# Antibody Fv mutations against a Phascolarctobacterium DUF1659 domain-containing protein

Target sequence: MKGAENMTVSKNPTSLKLSMDVENGTNSLGAMQTKSTSVGSVRLDAEAAKCLAVTEAIGELMSHAVVNVYVTEKAELDKAE

Starting Fv: VH: QVQLVQSGAEVKKPGSSVKVSCKASGGSFSDKIISWVRQAPGQGLEWMGSILPILQMTNYAQKFQGRVTITADESTSTAYMELSSLRSEDTAVYYCARSDQFHWPHWGQGTLVTVSS VL: DIQMTQSPSSVSASVGDRVTITCRASQGIRDWLNWYQQKPGKAPKLLIYAASNLQSGVPSRFSGSGSGTDFTLTISSLQPEDFATYYCQQSHNGYTFGQGTKVEIK

Predicted starting complex, target first:
């Protein structure tokens, strides 16, 4: 086995983006509506618990109930050694 | 232990402004909401506004919109509240507090601001 | 802003009495309601959060209940150190405090 045969593929995050769904009133039938809101980019070393805490804090500050929190990861696929 | 230490008492003239500081220690700063509340002598608690330092995102009570500016310096873990166009009815003790998921377990010691002619 | 109406404005009671303080929101706030105790010259101290959760280090004689618009703080057996003013606070849309309830011990 040579080093060139070790085909470990690594996933190298290049960006993390936060978004959330917040309550956005009710429709004509009285059902709760949500709105998707971009939060922004976060550090690549951000823990999921921290991201959730910041997103919940934004919801608290904005006077909107947070329904869902999302992290979108963009990652580069490389051959690792 | 989270601690919030505020700047000292101030005496101000009507029409001037005041800037009170709130230095946090123990625990994270940037991802926690810092809120400002005042209490006039013999009166209740009145929320003025809040900041999320990591985004410099603010929410002000409608009564203070246009007169209050809340800022935060992540490098020093310090929040500031500036109230402009001071009037005698702004005489109060001003508190900072740190939110922990919709409630405030941590409070500063309070800063007395006296506005007199 | 959501208005918070607290009652009574004051109560005088003896050690050992059960004391009940109510708080009403001008609109529904789910369970985003906190209770604070404040003694003269001191910062407020958190007692109850999310309507019914007891903050760490707070005696179990304190309890909270309610949801929506009507909330209650109960002191099951009043102690001398409970002489203070009590405030409710909603945290659903900004923050708003009730006007306070002063508890005096006879």
């Amino acid at each position: 086995m040579k080093g060139a045969e070790n085909m470990t593929v690594s996933k190298n995050p290049t960006s993390l983006k936060l978004s959330m769904d917040v309550e956005n009133g009710t429709n004509s039938l009285g059902a709760m509506q949500t709105k998707s809101t971009s939060v922004g980019s976060v550090r690549l070393d951000a823990e999921a618990a921290k991201c959730l805490a910041v997103t919940e804090a934004i919801g608290e500050l904005m006077s909107h109930a947070v329904v869902n929190v999302y992290v979108t990861e963009k990652a580069e696929l490389d051959k690792a050694e | 232990q989270v601690q919030l230490v505020q700047s000292g008492a101030e005496v101000k003239k009507p029409g001037s402004s005041v800037k009170v500081s709130c230095k946090a220690s123990g625990g994270s700063f940037s991802d926690k909401i810092i809120s400002w509340v005042r209490q006039a002598p013999g009166q209740g608690l009145e929320w003025m506004g809040s900041i999320l330092p990591i985004l410099q995102m603010t929410n002000y009570a409608q009564k203070f919109q246009g007169r209050v500016t809340i800022t935060a310096d992540e490098s020093t873990s310090t929040a500031y509240m500036e109230l402009s166009s001071l009037r005698s009815e702004d005489t109060a003790v001003y508190y900072c507090a740190r939110s922990d998921q919709f409630h405030w377990p941590h409070w500063g010691q309070g800063t007395l601001v006296t506005v007199s002619s | 802003d959501i208005q918070m109406t607290q009652s009574p404005s004051s109560v005088s009671a003896s050690v050992g009495d059960r004391v009940t303080i109510t708080c009403r929101a001008s609109q529904g706030i789910r369970d985003w309601l906190n209770w604070y105790q404040q003694k003269p010259g001191k910062a407020p101290k958190l007692l109850i959060y999310a309507a019914s959760n007891l903050q760490s280090g707070v005696p179990s004689r304190f309890s909270g209940s309610g949801s929506g618009t009507d909330f209650t703080l109960t002191i099951s057996s009043l102690q001398p150190e409970d002489f203070a003013t009590y405030y409710c606070q909603q945290s659903h849309n900004g923050y708003t405090f009730g006007q306070g309830t002063k508890v005096e011990i006879k």

The site on this DUF1659 protein centers on a helical stretch from K50 to M62, where hydrophobic V54, A57, I58 and L61 lie among charged residues such as K50 and E60. Around it are strand residues E23, V39 and S41 and loop residues V42, A46, S63, H64 and A65. In the starting Fv, the heavy chain covers the helix, while the light chain reaches target E23, E60 and S63.

All structures and binding effects described here are computed, and none is measured. Residues are numbered sequentially along each chain. Each round mutates the best design so far and is compared with it.

## Round 1: heavy-chain L52→V

Heavy-chain L52→V ranks far lower than the starting design. The CDR-H2 leucine rests against target A57 and I58, and with valine the model cannot place the Fv reliably. The shorter side chain may leave too little hydrophobic contact in this setting. Leucine stays.

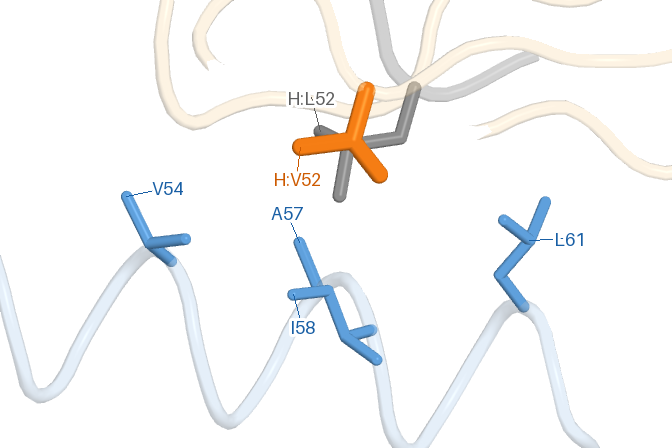
Heavy-chain L52→V beside target V54, A57, I58 and L61, with the old side chain gray, the new one orange and target residues blue. Throughout, dashed lines are the polar contacts of just the one model drawn; the discussion ignores those that don't recur across predictions.

## Round 2: heavy-chain D31→E

Heavy-chain D31→E leaves the ranking essentially unchanged. In CDR-H1, the aspartate only grazes target K50, V54 and A57. Glutamate keeps the charge and, being one methylene longer, settles against V54, but this brings no clear predicted benefit. The starting design remains the reference.

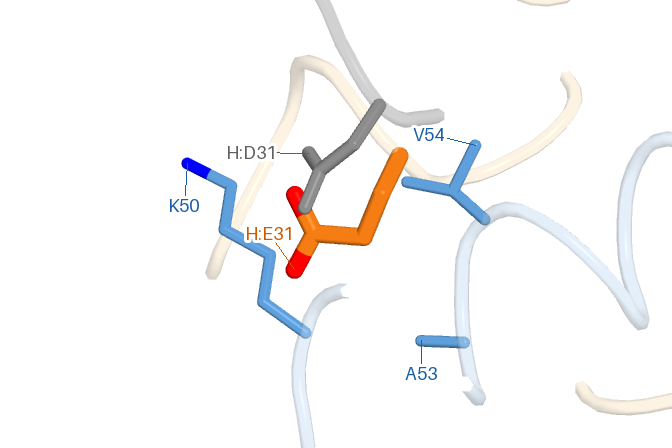
Heavy-chain D31→E with target K50, A53 and V54.

## Round 3: heavy-chain I54→W

With heavy-chain I54→W, the Fv is more likely to bind, by the model. Isoleucine at this CDR-H2 position touches only target V54, whereas tryptophan also reaches V42 and K50. Its broad indole ring plausibly helps by covering the valines and the aliphatic part of the lysine.

The neighboring contacts change too. Heavy-chain S30 gains a hydrogen bond to target K50, and heavy-chain D31 now lies against K50 and V54. Heavy-chain L55 and M57 lose contact with target I58 and L61, respectively. The W54 variant becomes the best design so far.

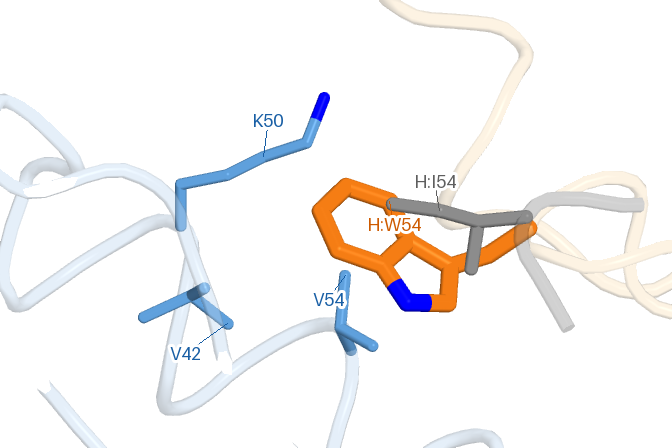
Heavy-chain I54→W with target V42, K50 and V54.

## Round 4: heavy-chain D31→E

Made alongside W54, heavy-chain D31→E is disfavored by the calculation. Aspartate now sits against target K50, A53 and V54, and glutamate keeps K50 and V54 but leaves A53. The heavy-chain S30 hydrogen bond to K50 disappears, as does the contact of light-chain W32 with target A65. New contacts from heavy-chain L52, L55 and M57 to the helix do not compensate. Extra length seems harder to accommodate once this position fits closely, and D31 is retained.

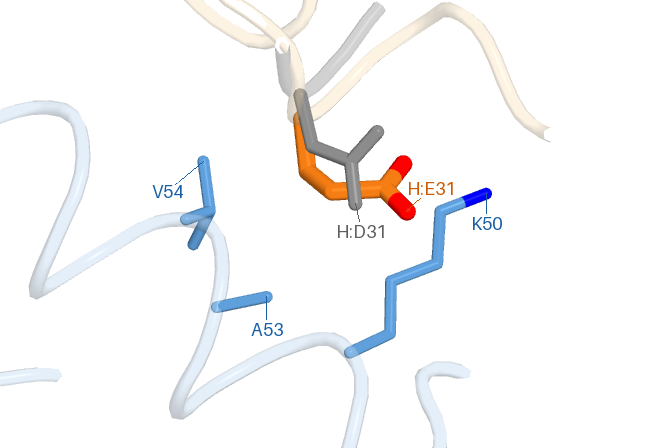
Heavy-chain D31→E near target K50, A53 and V54.

## Round 5: light-chain R30→W

Light-chain R30→W makes binding far less likely, by the model. The CDR-L1 arginine forms a salt bridge with target E23, and the tryptophan variant has no dependable docked arrangement. A bulky neutral ring cannot pair with the carboxylate as arginine does, which may explain the drop. R30 stays.

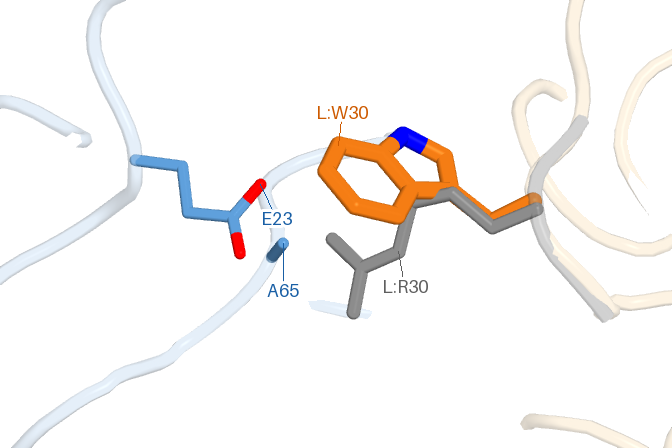
Light-chain R30→W, laid onto the earlier design's pose, with target E23 and A65.

## Round 6: heavy-chain D31→G

Heavy-chain D31→G is strongly disfavored by the calculation. Glycine removes the side chain that meets target K50, A53 and V54, and the placement of the Fv becomes uncertain. Lost surface contact, lost charge near the lysine and a more flexible CDR-H1 could all contribute. The mutation is dropped.

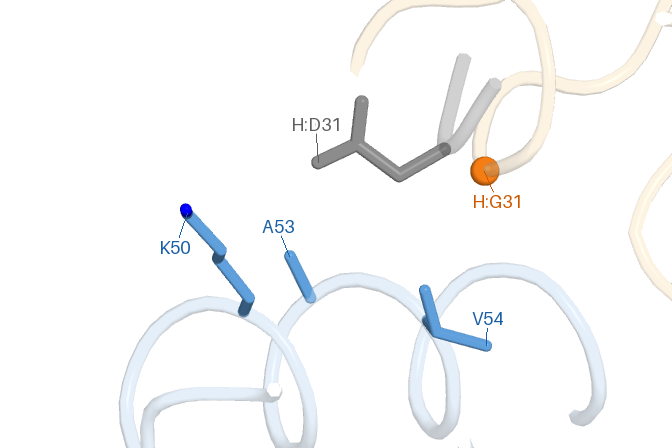
Heavy-chain D31→G beside target K50, A53 and V54.

## Round 7: light-chain W32→Y

Light-chain W32→Y ranks about level with the best design so far. The CDR-L1 tryptophan leans on target A65, while the smaller tyrosine makes no consistent contact with the target. That contact therefore appears to add little on its own. With no gain from the change, W32 remains.

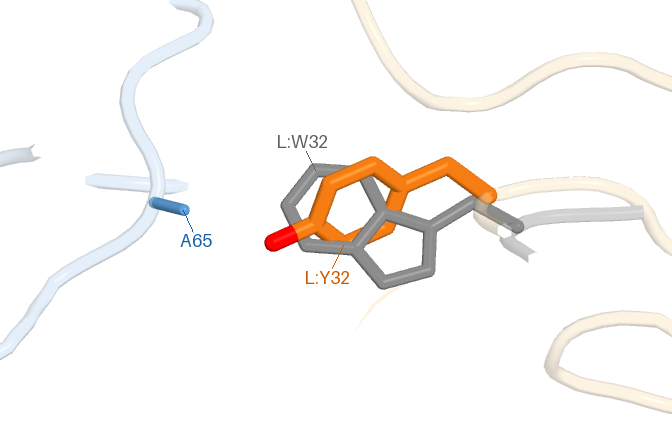
Light-chain W32→Y with target A65.

## Round 8: heavy-chain S99→H

The ranking falls sharply with heavy-chain S99→H. This CDR-H3 serine hydrogen-bonds to target E60, and with histidine the model finds no convincing complex. Histidine can also donate a hydrogen bond, so its bulk and geometry are the likelier problem, especially as heavy-chain F102 and light-chain Y95 share the same glutamate. Serine is kept.

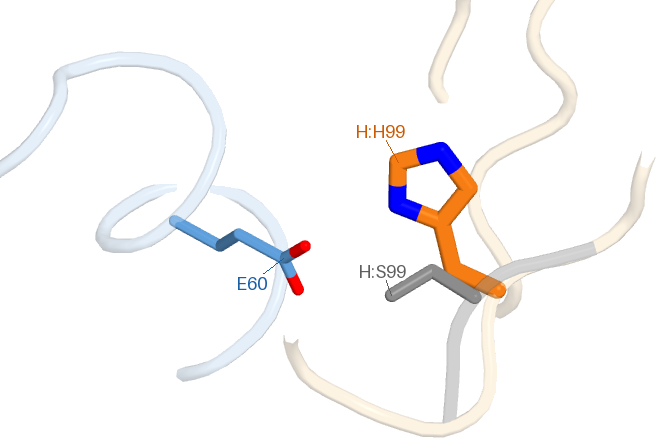
Heavy-chain S99→H with target E60.

## Round 9: heavy-chain S30→H

Heavy-chain S30→H ranks far lower. The serine in CDR-H1 hydrogen-bonds to target K50, but histidine holds no lasting contact with the target, and neighboring heavy-chain D31 loses its contact with K50 too. A small hydroxyl probably lets this loop approach the lysine in a way that an imidazole ring does not. S30 stays.

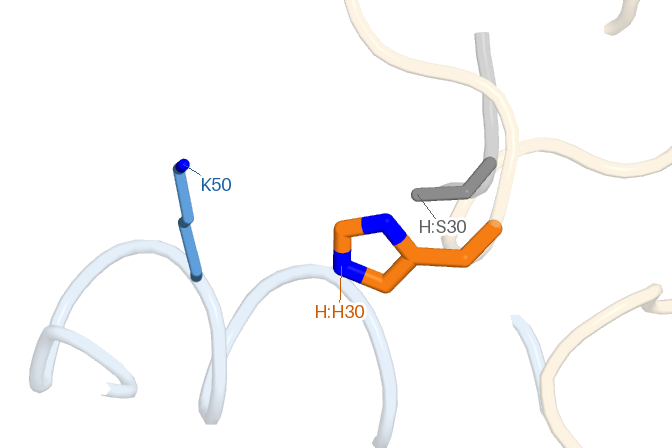
Heavy-chain S30→H with target K50.

## Round 10: heavy-chain Q101→D

By the model, heavy-chain Q101→D is less likely to bind. The CDR-H3 glutamine hydrogen-bonds to target E56, whereas aspartate loses that bond and merely brushes target E60. Replacing an amide donor with a shorter, negatively charged side chain is probably a poor match for these acidic residues. Glutamine is retained.

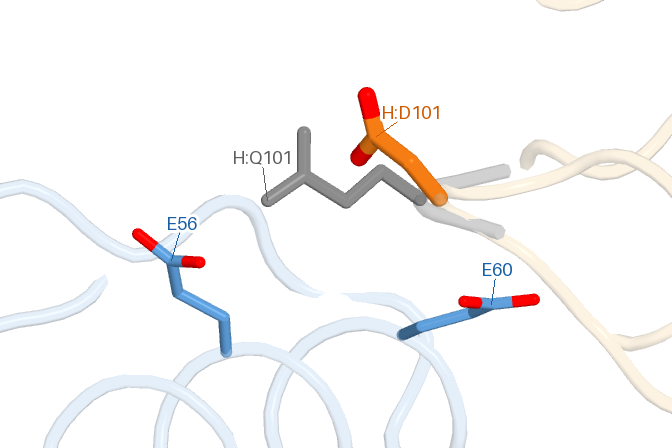
Heavy-chain Q101→D with target E56 and E60.

## Round 11: heavy-chain F102→L

The calculation disfavors heavy-chain F102→L. Both residues at this CDR-H3 position lie against target E60 and hydrogen-bond to it through their backbone, so the contacts do not explain the difference. Leucine may simply offer less surface than the aromatic ring. It is not carried forward.

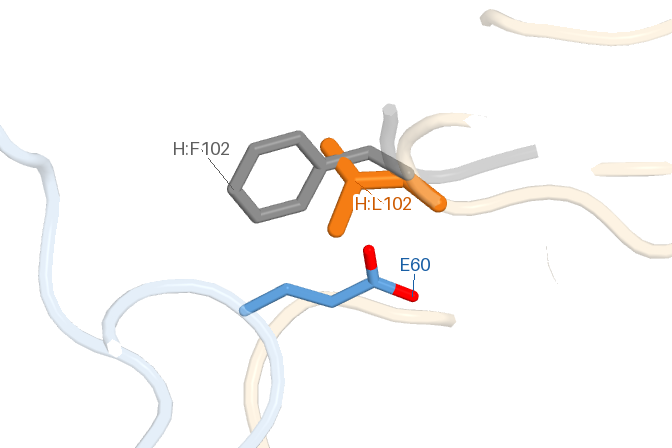
Heavy-chain F102→L with target E60.

## Round 12: heavy-chain D31→V

Heavy-chain D31→V ranks lower than the best design so far. Valine keeps contact with target K50 and V54 but loses A53. Heavy-chain M57 regains target L61, while the heavy-chain S30 hydrogen bond to K50 is lost, as it is with glutamate in round 4. Since glutamate is also acidic, charge alone cannot explain the preference for aspartate, and its size and shape probably matter. D31 stays.

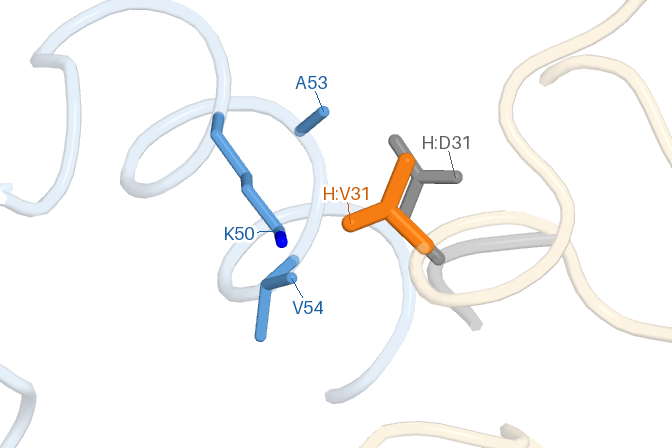
Heavy-chain D31→V with target K50, A53 and V54.

## Round 13: heavy-chain T58→I

Heavy-chain T58→I lowers the ranking. The threonine sits at the fringe of the interface in CDR-H2, with only glancing contact to target L61 and M62, and isoleucine just skims L61. The added hydrophobic bulk finds no real partner, though such faint contacts do not account for the decline. T58 remains.

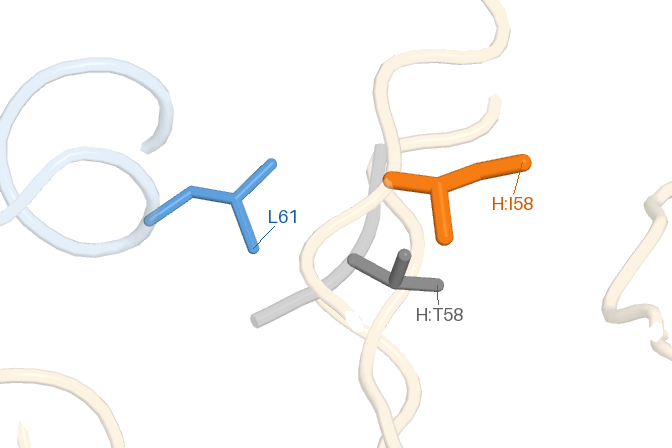
Heavy-chain T58→I with target L61.

## Round 14: heavy-chain F102→R

Heavy-chain F102→R is favored by the calculation. Arginine keeps the backbone hydrogen bond and close contact with target E60, and adds a hydrogen bond to the backbone of target H64. Its long aliphatic stem can plausibly stand in for the ring, while its polar tip makes a bond that neither phenylalanine nor leucine can. Positive charge may also suit this acidic area. Elsewhere, heavy-chain W54 gains contact with target V39 and I58. The best design so far now carries W54 and R102.

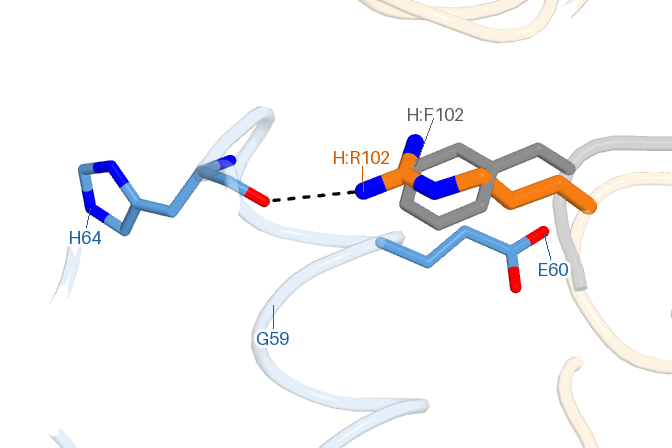
Heavy-chain F102→R with target G59, E60 and H64.

## Round 15: heavy-chain I33→K

With heavy-chain I33→K, binding is far less likely, by the model. The CDR-H1 isoleucine lies over target A57, E60 and L61, and the lysine variant yields no trustworthy pose. Although E60 is close, lysine would probably have to bury its charge against the hydrophobic face of the helix. Isoleucine stays.

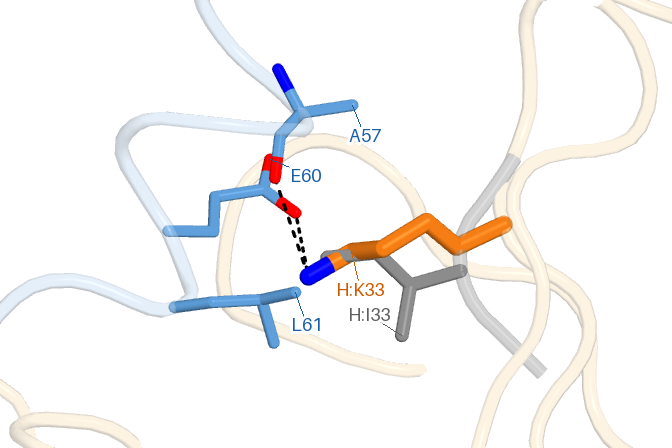
Heavy-chain I33→K with target A57, E60 and L61.

## Round 16: heavy-chain L52→V

In the design carrying W54 and R102, heavy-chain L52→V ranks higher. Valine keeps the leucine's contacts with target A57 and I58 and adds L61. Heavy-chain W54 trades target V39 and I58 for A46, K50 and C51, which suggests that the smaller neighbor lets the ring settle differently.

The same mutation ranks far lower in round 1, so its effect depends on one or both of the changes made since. V52 joins W54 and R102 in the best design so far.

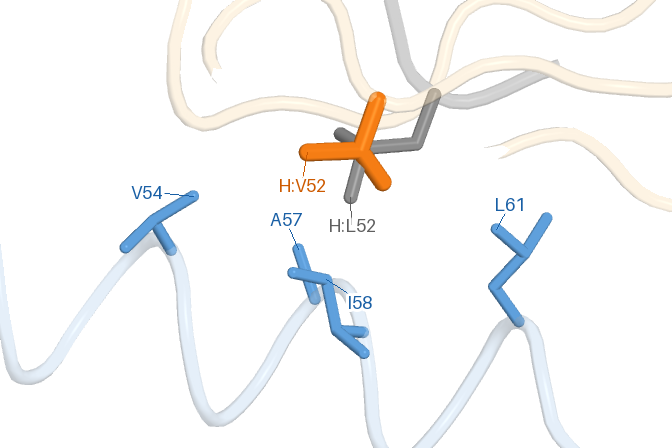
Heavy-chain L52→V with target V54, A57, I58 and L61.

## Round 17: heavy-chain R102→F

Heavy-chain R102→F, which restores the starting residue, is heavily disfavored by the calculation. Phenylalanine keeps the interactions with target E60 but loses the hydrogen bond to the H64 backbone. The light chain also loosens: its R30 loses the salt bridge with target E23, its W32 leaves A65, and its Y95 no longer rests against E60.

Arginine thus seems to help seat both chains. Both designs that combine heavy-chain V52 with F102 fare poorly, suggesting that the valine's benefit relies on R102. Arginine is kept.

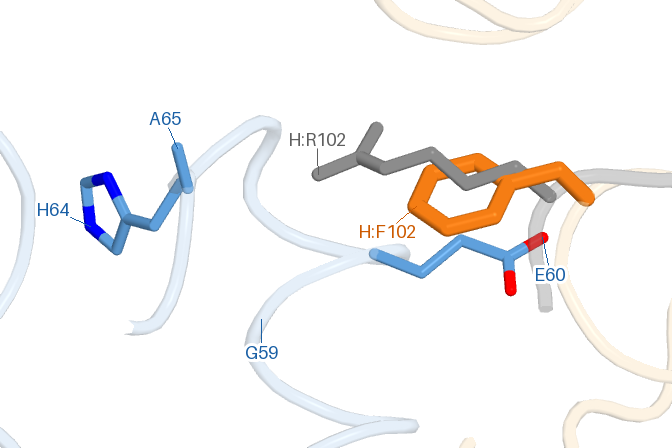
Heavy-chain R102→F with target G59, E60, H64 and A65.

## Round 18: light-chain N93→I

Light-chain N93→I is neither favored nor disfavored by the calculation. The CDR-L3 asparagine touches target S63 and hydrogen-bonds to it, while isoleucine keeps the contact without the bond. The bond may be worth little, or nonpolar contact may offset its loss. N93 remains.

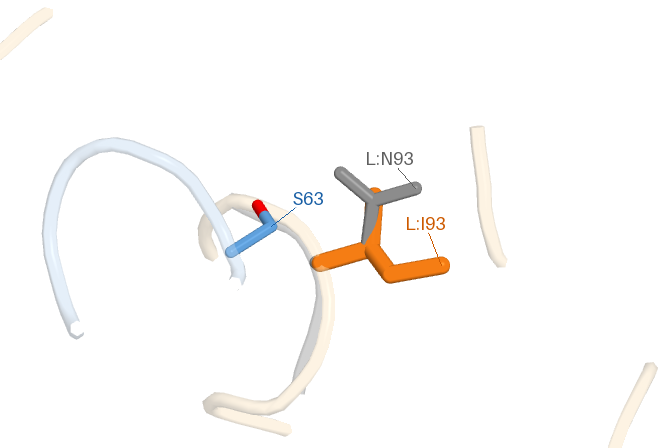
Light-chain N93→I with target S63.

## The final design

The best design overall carries heavy-chain L52→V, I54→W and F102→R, with the light chain unchanged. It ranks far higher than the starting Fv, and its predicted interface is moderately confident.

Final Fv: VH: QVQLVQSGAEVKKPGSSVKVSCKASGGSFSDKIISWVRQAPGQGLEWMGSIVPWLQMTNYAQKFQGRVTITADESTSTAYMELSSLRSEDTAVYYCARSDQRHWPHWGQGTLVTVSS VL: DIQMTQSPSSVSASVGDRVTITCRASQGIRDWLNWYQQKPGKAPKLLIYAASNLQSGVPSRFSGSGSGTDFTLTISSLQPEDFATYYCQQSHNGYTFGQGTKVEIK

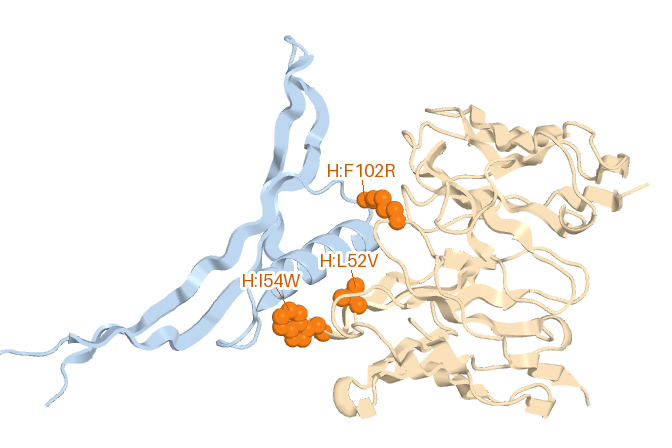
The whole final complex, with the target pale blue, the Fv pale orange and side chains that differ from the start as orange spheres.

## What this target wants from a binder

The predictions favor hydrophobic cover along the target helix. Heavy-chain I33, V52, L55 and M57 together meet target A57, I58, L61 and M62, while a large aromatic residue, heavy-chain W54, spans target V42, A46, K50, C51 and V54. Valine at heavy-chain 52 is favored only in the design that has both W54 and R102.

Around target E60, the predictions favor hydrogen-bond donors of the right size: small heavy-chain S99, light-chain Y95 and the backbone of heavy-chain R102, whose long side chain also reaches the target H64 backbone. Light-chain R30 supplies a positive partner for target E23. Heavy-chain N59 bonds to the target L61 backbone and the light-chain G94 backbone to target S63, though neither position is tested.

Near target K50, compact polar residues are preferred, namely heavy-chain S30 and D31, although the S30 hydrogen bond is not evident in the final model. Light-chain positions 32 and 93 tolerate the substitutions tried.

The predictions argue against lysine at heavy-chain 33, histidine at heavy-chain 30 or 99, aspartate at heavy-chain 101 near the target's glutamates, isoleucine at heavy-chain 58 and tryptophan in place of light-chain R30. With W54 present, they also disfavor swapping heavy-chain D31 for glycine, valine or glutamate, and they prefer arginine to the nonpolar residues tried at heavy-chain 102.